How does an antibody hold a surface where greasy side chains sit among charges? This site on parvalbumin alpha, a calcium-binding protein, posed that problem: methionines and alanines lay along a helix among lysines, with a glutamate nearby and an adjoining loop rich in aspartate and glycine.

The target sequence was: MSMTDLLNAEDIKKAVGAFSATDSFDHKKFFQMVGLKKKSADDVKKVFHMLDKDKSGFIEEDELGFILKGFSPDARDLSAKETKMLMAAGDKDGDGKIGVDEFSTLVAES

The starting antibody Fv, numbered sequentially along each chain, was: VH: QVQLVQSGAEVKKPGASVKVSCKAFGYTFTKSLIHWVRQAPGQGLEWVGWINAKNGETNYAQKFQGRVTMTRDTSISTAYMELSRLRSDDTAVYYCARSNYLGIIIDIWGQGTMVTVSS VL: DIQMTQSPSSVSASVGDRVTIACRASESVNIVLNWYQQRPGKAPQLLIYAASHLQSGVPSRFSGSGSGTDFTLTINSLQPEDFATYYCQQSLDDPLTFGGGTKLEIK

This is the structural model for those sequences.
Amino acid sequence: MSMTDLLNAEDIKKAVGAFSATDSFDHKKFFQMVGLKKKSADDVKKVFHMLDKDKSGFIEEDELGFILKGFSPDARDLSAKETKMLMAAGDKDGDGKIGVDEFSTLVAES
Amino acid sequence: QVQLVQSGAEVKKPGASVKVSCKAFGYTFTKSLIHWVRQAPGQGLEWVGWINAKNGETNYAQKFQGRVTMTRDTSISTAYMELSRLRSDDTAVYYCARSNYLGIIIDIWGQGTMVTVSS
Amino acid sequence: DIQMTQSPSSVSASVGDRVTIACRASESVNIVLNWYQQRPGKAPQLLIYAASHLQSGVPSRFSGSGSGTDFTLTINSLQPEDFATYYCQQSLDDPLTFGGGTKLEIK
Repeated sequence: MSMTDLLNAEDIKKAVGAFSATDSFDHKKFFQMVGLKKKSADDVKKVFHMLDKDKSGFIEEDELGFILKGFSPDARDLSAKETKMLMAAGDKDGDGKIGVDEFSTLVAES
Repeated sequence: QVQLVQSGAEVKKPGASVKVSCKAFGYTFTKSLIHWVRQAPGQGLEWVGWINAKNGETNYAQKFQGRVTMTRDTSISTAYMELSRLRSDDTAVYYCARSNYLGIIIDIWGQGTMVTVSS
Repeated sequence: DIQMTQSPSSVSASVGDRVTIACRASESVNIVLNWYQQRPGKAPQLLIYAASHLQSGVPSRFSGSGSGTDFTLTINSLQPEDFATYYCQQSLDDPLTFGGGTKLEIK
């Protein structure tokens, strides 16, 4: 299963492109543009597991900065500030990583 | 049971150096940053810098560049802060505190180490 | 560097009162803002992280709000143990910076 089995490839291209400038990333707008807000809870969980490449069950701090690359391999890294803002928004229990339930909530709140 | 335990109070003369230790208990030391924060008597909190407990990378506040050195020994889960060329306005309680790697949430603080610099 | 300004510098209040403490950043810190309580002679203790999330073990009478540059800590129904100094602190950009503190005293 690949990301384009779940999300529209043109939507991914537009979403990644919209946030190509450093410090421009807005996760709420990104999830809306990539089409993730319209997906079922099960499909959101499938996207989470594609982003969790080491299958730890979490998107950890050292992986979060590469989130755009999870959607498009050619995308940029998030800046340190963007990564901190995304972690602060997503890590509801303060453990320094984002689990599947936290990711689902983050998408739903977008 | 998660805690940071610091070395005892120090009295130093101007021009000397001090090295404060901070030993971690009850969590995986190498999965954290250790921050150092100081507080002069009756004053607020001032960040000195952090050290990455895994790889030893540091980031110091500009005010302390050239006078502070932070190190760690992963075999004993201990971080150190050394401050050189001490002067009277370095008199403060020095706290260590842990965070995750991103440095967002600083949740556990040591008990503090009083460093007094007087002639 | 991001300057953090707290107001008021001190507050006199009675047990049972509601108190609010303001914190303003010189530039946006988004929600990457913490609140600490420091009792006399003790280390700071984390109360709130990410502007509004209560740290484990902190009583629900504490709450935080705000984003960007303006933040508020609220203490509902003050208890005797709440008389302490409170600090806000931003973690978005190094160097990490603290507000000047707000001392909460018994009236």

All structures and effects on binding here came from computation, and none from laboratory measurement.

The first trial was heavy-chain Y101I, in CDR-H3, where the tyrosine made a backbone hydrogen bond to target E61. This binder was predicted to engage the target about as tightly as the parent sequence, which was kept. Isoleucine made the same bond, presumably because it required only the main chain.

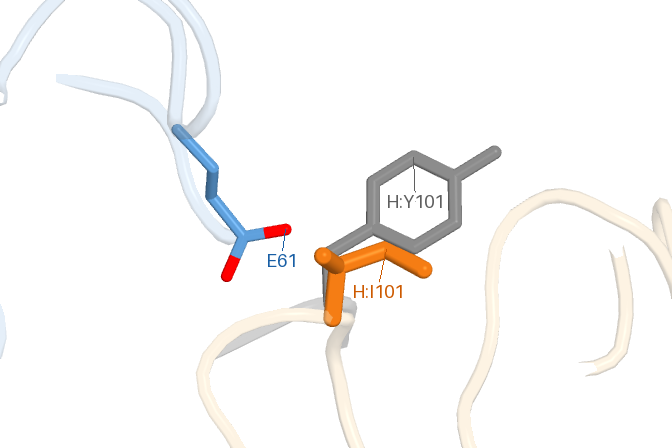
Heavy-chain Y101I beside target E61, with the old side chain gray, the new one orange and the target blue. Here and below, any dashes link polar atoms that lie close in one sampled model; a bond that most other predictions lack is treated as absent in the text.

Next door, heavy-chain L102Y replaced a leucine nestled against target E61, T83 and M87. Built from the parent sequence, this variant was by far the weaker predicted binder. It could not be placed reliably, perhaps because the ring was too bulky for that spot.

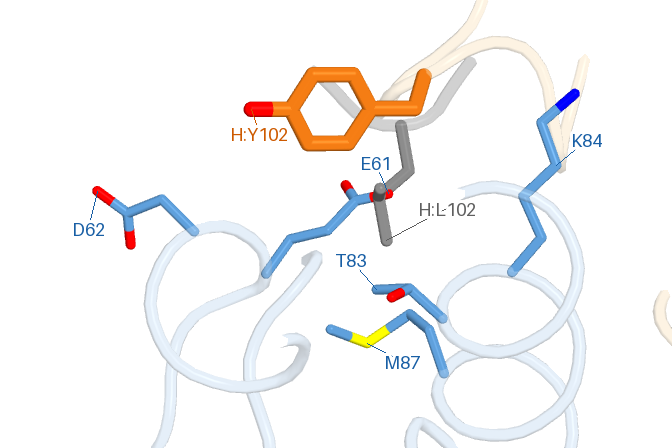
Heavy-chain L102Y among target E61, T83, K84 and M87.

The third trial combined heavy-chain L102S with light-chain I31F/Y49K. The isoleucine had touched target A88, and the framework tyrosine had hydrogen-bonded to the backbone of target K92 and G94. In the model, the change seemed to hurt badly. No dependable pose emerged, and the blame could not be divided.

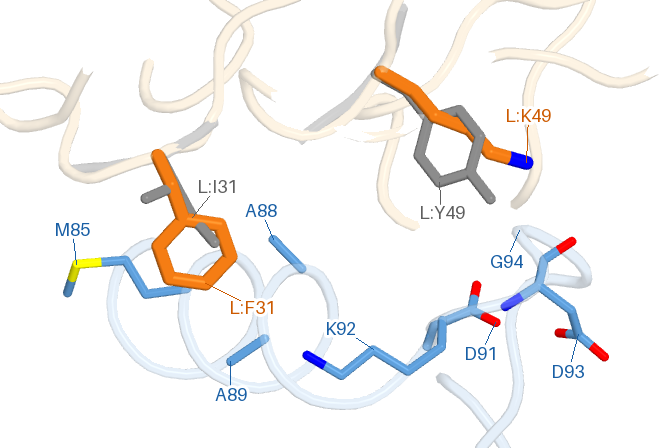
Light-chain I31F/Y49K laid onto the earlier pose, near target A88, K92 and G94.

Light-chain L92E altered a CDR-L3 leucine that lay against target K81 and M85 and made a backbone hydrogen bond to K84. The substitution greatly weakened predicted affinity, leaving the geometry uncertain. Glutamate might look attractive near lysines, but their stems are hydrocarbon and, like methionine, probably suited leucine better.

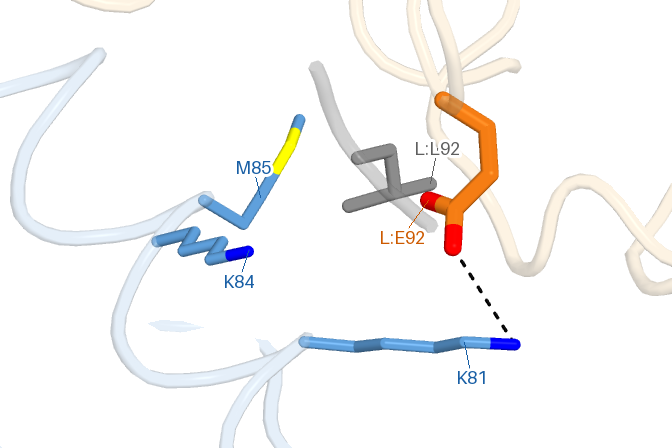
Light-chain L92E beside target K81, K84 and M85.

Then came heavy-chain I105N with light-chain A50F/S91Y. The isoleucine had rested on target G94, the alanine had grazed A88, and the serine backbone had bonded to K84. Given these substitutions, predicted binding dropped. Phenylalanine reached target M87 and A88 and tyrosine kept the backbone bond, but asparagine hardly met G94, and light-chain V32 lost target M85. Those losses may have outweighed the gains.

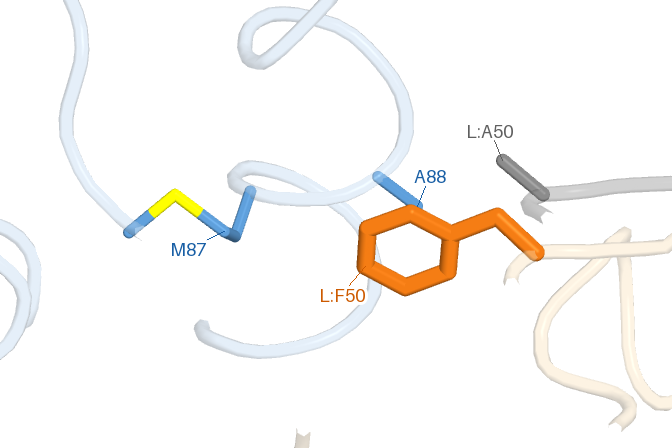
Light-chain A50F beside target M87 and A88.

Heavy-chain L102A trimmed the leucine that spanned target E61, T83 and M87. It seemed from the prediction that this variant bound far less strongly than the parent sequence. No trustworthy pose was found, but with tyrosine also disfavored, the position probably required a close fit.

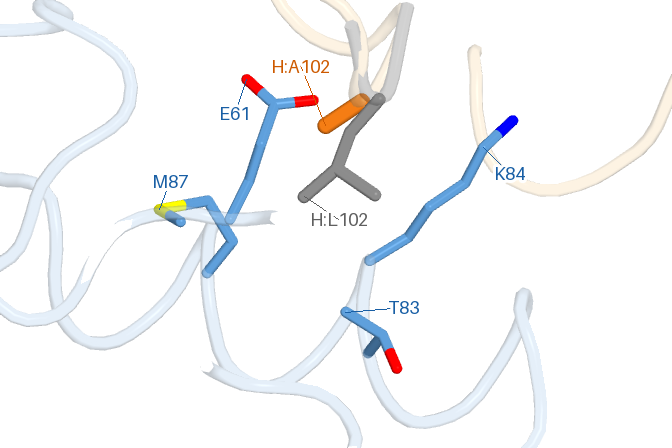
Heavy-chain L102A among target E61, T83, K84 and M87.

Heavy-chain Y101H revisited the residue whose backbone bonded to target E61. The binder bearing it was predicted to engage more tightly, and it became the parent sequence. The bond persisted, while light-chain Y49 gained one to the backbone of target D93. Histidine's own contacts did not explain the improvement, which may have been indirect.

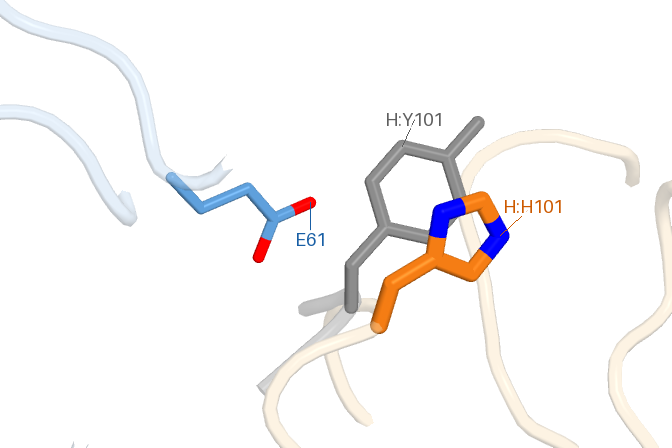
Heavy-chain Y101H beside target E61.

Heavy-chain I104Y enlarged a CDR-H3 residue seated against target K84 and M87. Compared with the new parent sequence, it was much the weaker binder in the model. Yet tyrosine contacted target M87 and A88 and hydrogen-bonded to D91. Perhaps losing the K84 contact, or accommodating the ring, cost more than that bond repaid.

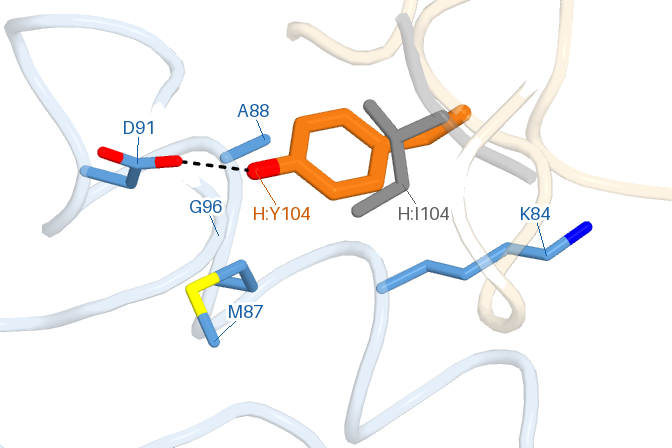
Heavy-chain I104Y among target K84, M87, A88 and D91.

Light-chain N30P/S91R/L92R changed an asparagine touching target M85, along with the serine and leucine whose backbones held K84. The combination seemed to hurt predicted binding severely. There was no reliable structure to inspect, though arginines facing target K81 and K84 could plausibly have been repelled.

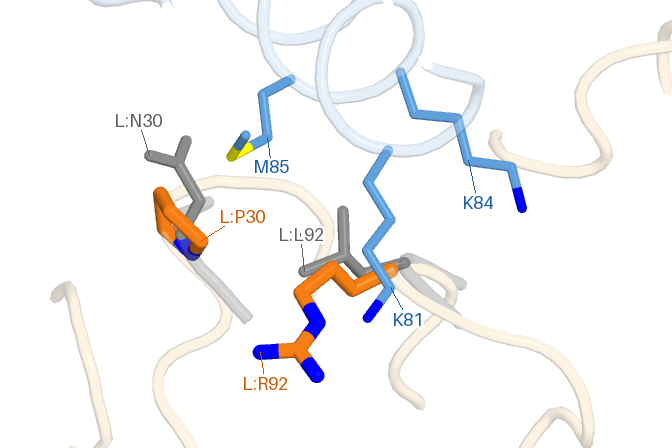
Light-chain N30P/L92R laid onto the earlier pose, near target K81, K84 and M85.

Light-chain L92W put a large ring where leucine had met target K81 and M85. This sharply weakened computed affinity, and the pose was unresolved. Taken with the glutamate result, it suggested that shape mattered here as well as hydrophobicity.

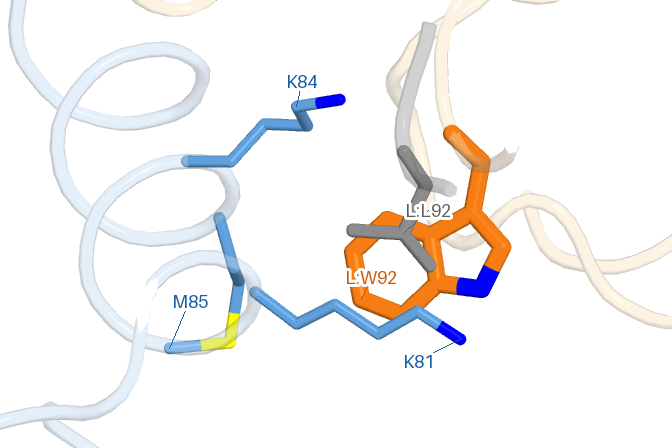
Light-chain L92W beside target K81, K84 and M85.

The next trial joined heavy-chain K31Y to light-chain S91E/D93E. The CDR-H1 lysine had no lasting target contact, the serine backbone bonded to target K84, and the aspartate formed a salt bridge with K81. Predicted binding fell steeply. No firm pose was available to explain why, but extra negative charge near lysines was evidently no guarantee.

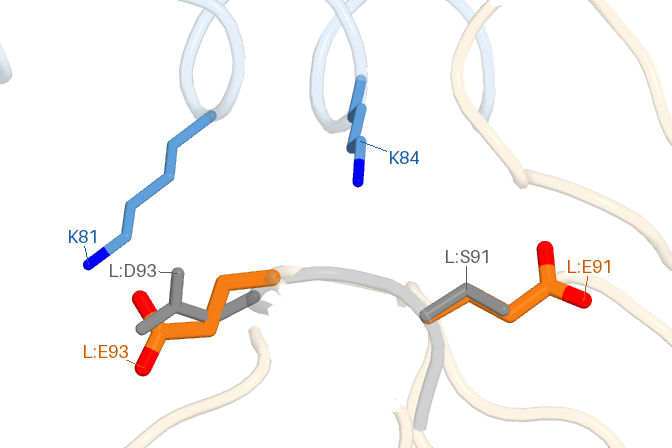
Light-chain S91E/D93E laid onto the earlier pose, near target K81 and K84.

Heavy-chain I105G removed the side chain lying over target G94. This variant seemed, as modelled, to bind less strongly than the parent sequence. Glycine made no persistent contact, and gains elsewhere apparently could not offset the lost packing or added flexibility.

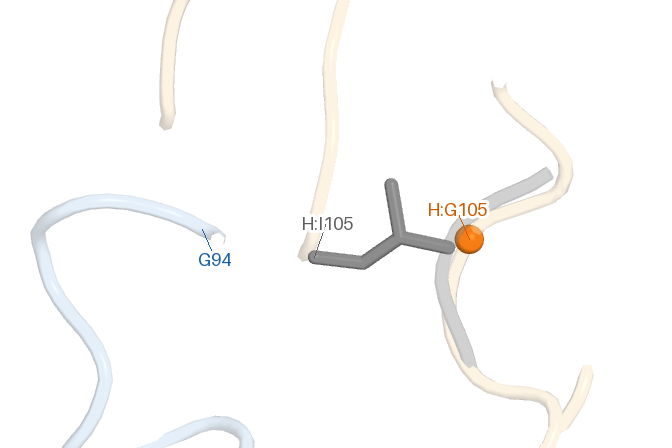
Heavy-chain I105G beside target G94.

Heavy-chain N100R lengthened a CDR-H3 residue that leaned on target E61. This binder was predicted to engage more tightly than the parent sequence, so the substitution was carried forward with heavy-chain Y101H. Arginine kept the E61 contact, reached target D95 and G96, and hydrogen-bonded to the D95 backbone. Its length and positive charge likely suited this acidic corner.

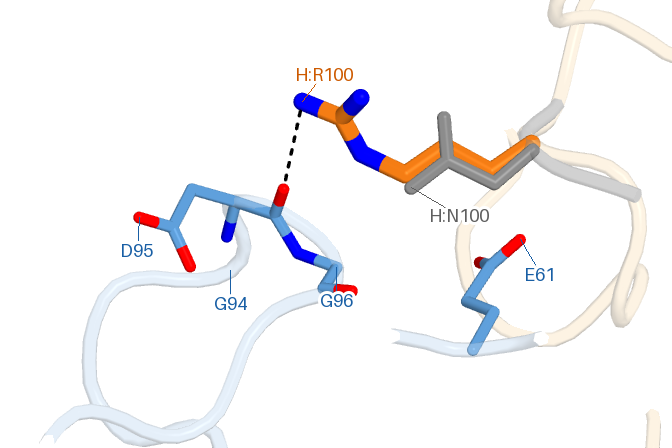
Heavy-chain N100R among target E61, G94, D95 and G96.

Heavy-chain I104S came with light-chain I31V/Y49N. The old residues had respectively touched target K84 and M87, touched A88 and A89, and bonded to the backbone from K92 to G94. Built from the updated parent sequence, this was a far weaker predicted binder. Serine only brushed K84, valine retained just A88, and asparagine lost the loop bonds, suggesting that the shorter side chains together lacked reach.

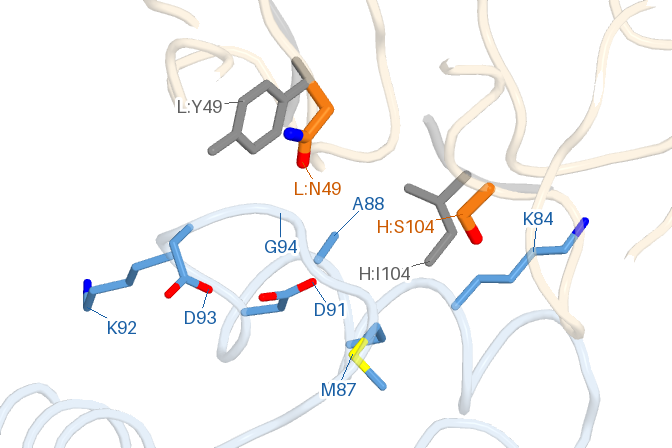
Heavy-chain I104S and light-chain Y49N near target K84, M87, K92 and G94.

Heavy-chain H101G was paired with light-chain H53R/S91G. The heavy-chain histidine and light-chain serine had made backbone bonds to target E61 and K84, while light-chain H53, in CDR-L2, lay against target K92. The change seemed to hurt in the prediction. Arginine bonded to the backbone of target A88, A89 and D91, but sat near the like charge of K92. Heavy-chain G101 lost the E61 bond and heavy-chain R100 slipped off E61, so a loosened CDR-H3 was one possible cause.

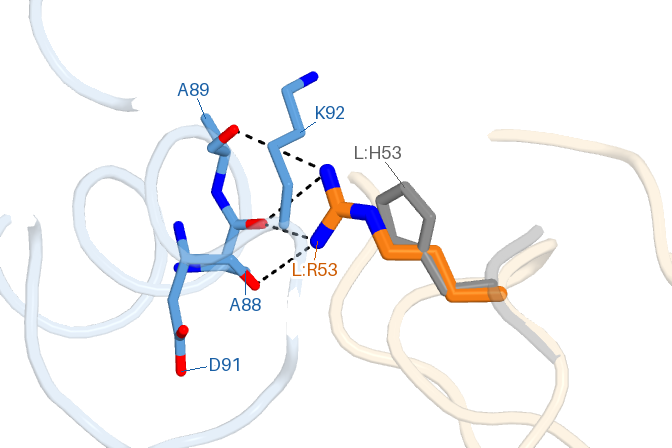
Light-chain H53R among target A88, A89, D91 and K92.

Another trial combined heavy-chain I105F with light-chain H53R/Q55R. The isoleucine had covered target G94, the histidine had touched K92, and the glutamine had no stable target partner. The set improved predicted affinity and entered the parent sequence. Phenylalanine stayed on G94, light-chain R53 again bonded to the target backbone, and light-chain R55 made no steady contact. Heavy-chain R100, L102 and I104 added contacts to target G94, K84 and A88, respectively. The interface may have seated more snugly, though no single substitution could take the credit.

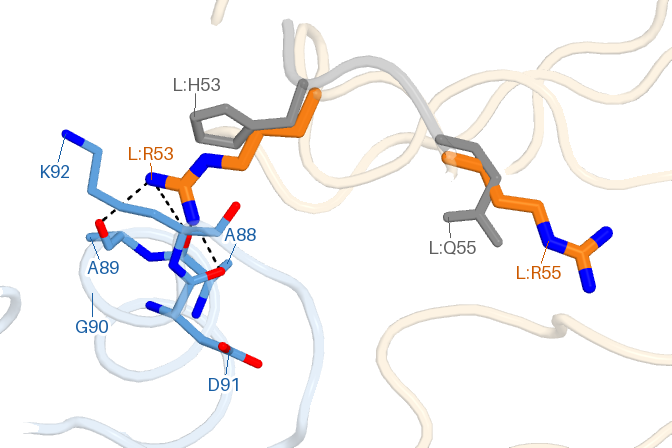
Light-chain H53R/Q55R with target A88, A89, D91 and K92.

Heavy-chain L102S, now alone, replaced a leucine touching target E61, T83, K84 and M87. Computed binding dropped a long way. Serine kept the backbone bond and contact with E61 but lost the rest, suggesting that leucine's value lay in nonpolar packing against the helix.

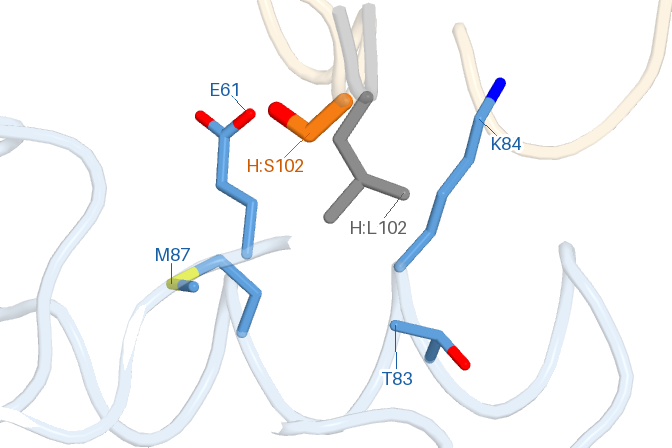
Heavy-chain L102S among target E61, T83, K84 and M87.

The best design overall carried heavy-chain N100R/Y101H/I105F and light-chain H53R/Q55R, and was predicted to bind far better than the start.

Its sequence was: VH: QVQLVQSGAEVKKPGASVKVSCKAFGYTFTKSLIHWVRQAPGQGLEWVGWINAKNGETNYAQKFQGRVTMTRDTSISTAYMELSRLRSDDTAVYYCARSRHLGIFIDIWGQGTMVTVSS VL: DIQMTQSPSSVSASVGDRVTIACRASESVNIVLNWYQQRPGKAPQLLIYAASRLRSGVPSRFSGSGSGTDFTLTINSLQPEDFATYYCQQSLDDPLTFGGGTKLEIK

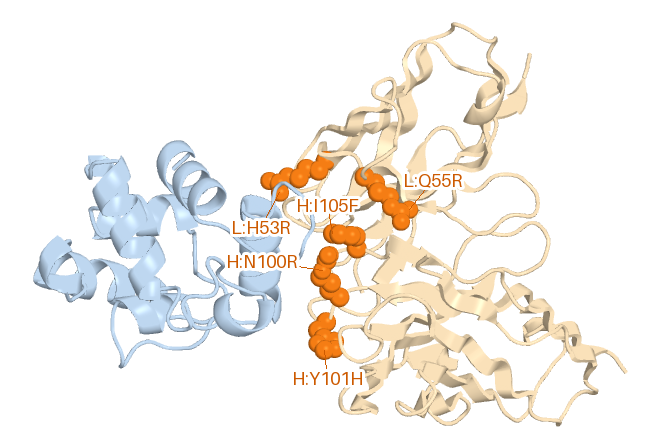
The final complex, with the target pale blue, the binder pale orange and the substituted side chains as orange spheres.

So what did this target want? Along its helix, the predictions favored medium-sized aliphatic side chains: heavy-chain L102 and I104 around target M87, and light-chain L92 against target K81 and M85, beside the salt bridge from light-chain D93. Toward its loop, they favored side chains able to reach and hydrogen-bond to backbone, namely heavy-chain R100 and, on evidence from combined substitutions only, light-chain Y49 and R53. They also preferred histidine at heavy-chain 101 and a substantial hydrophobic residue at heavy-chain 105, over target G94. They argued against putting aromatic rings at the aliphatic anchors, shrinking heavy-chain L102, or trading light-chain L92 for a charge, even one that looked complementary.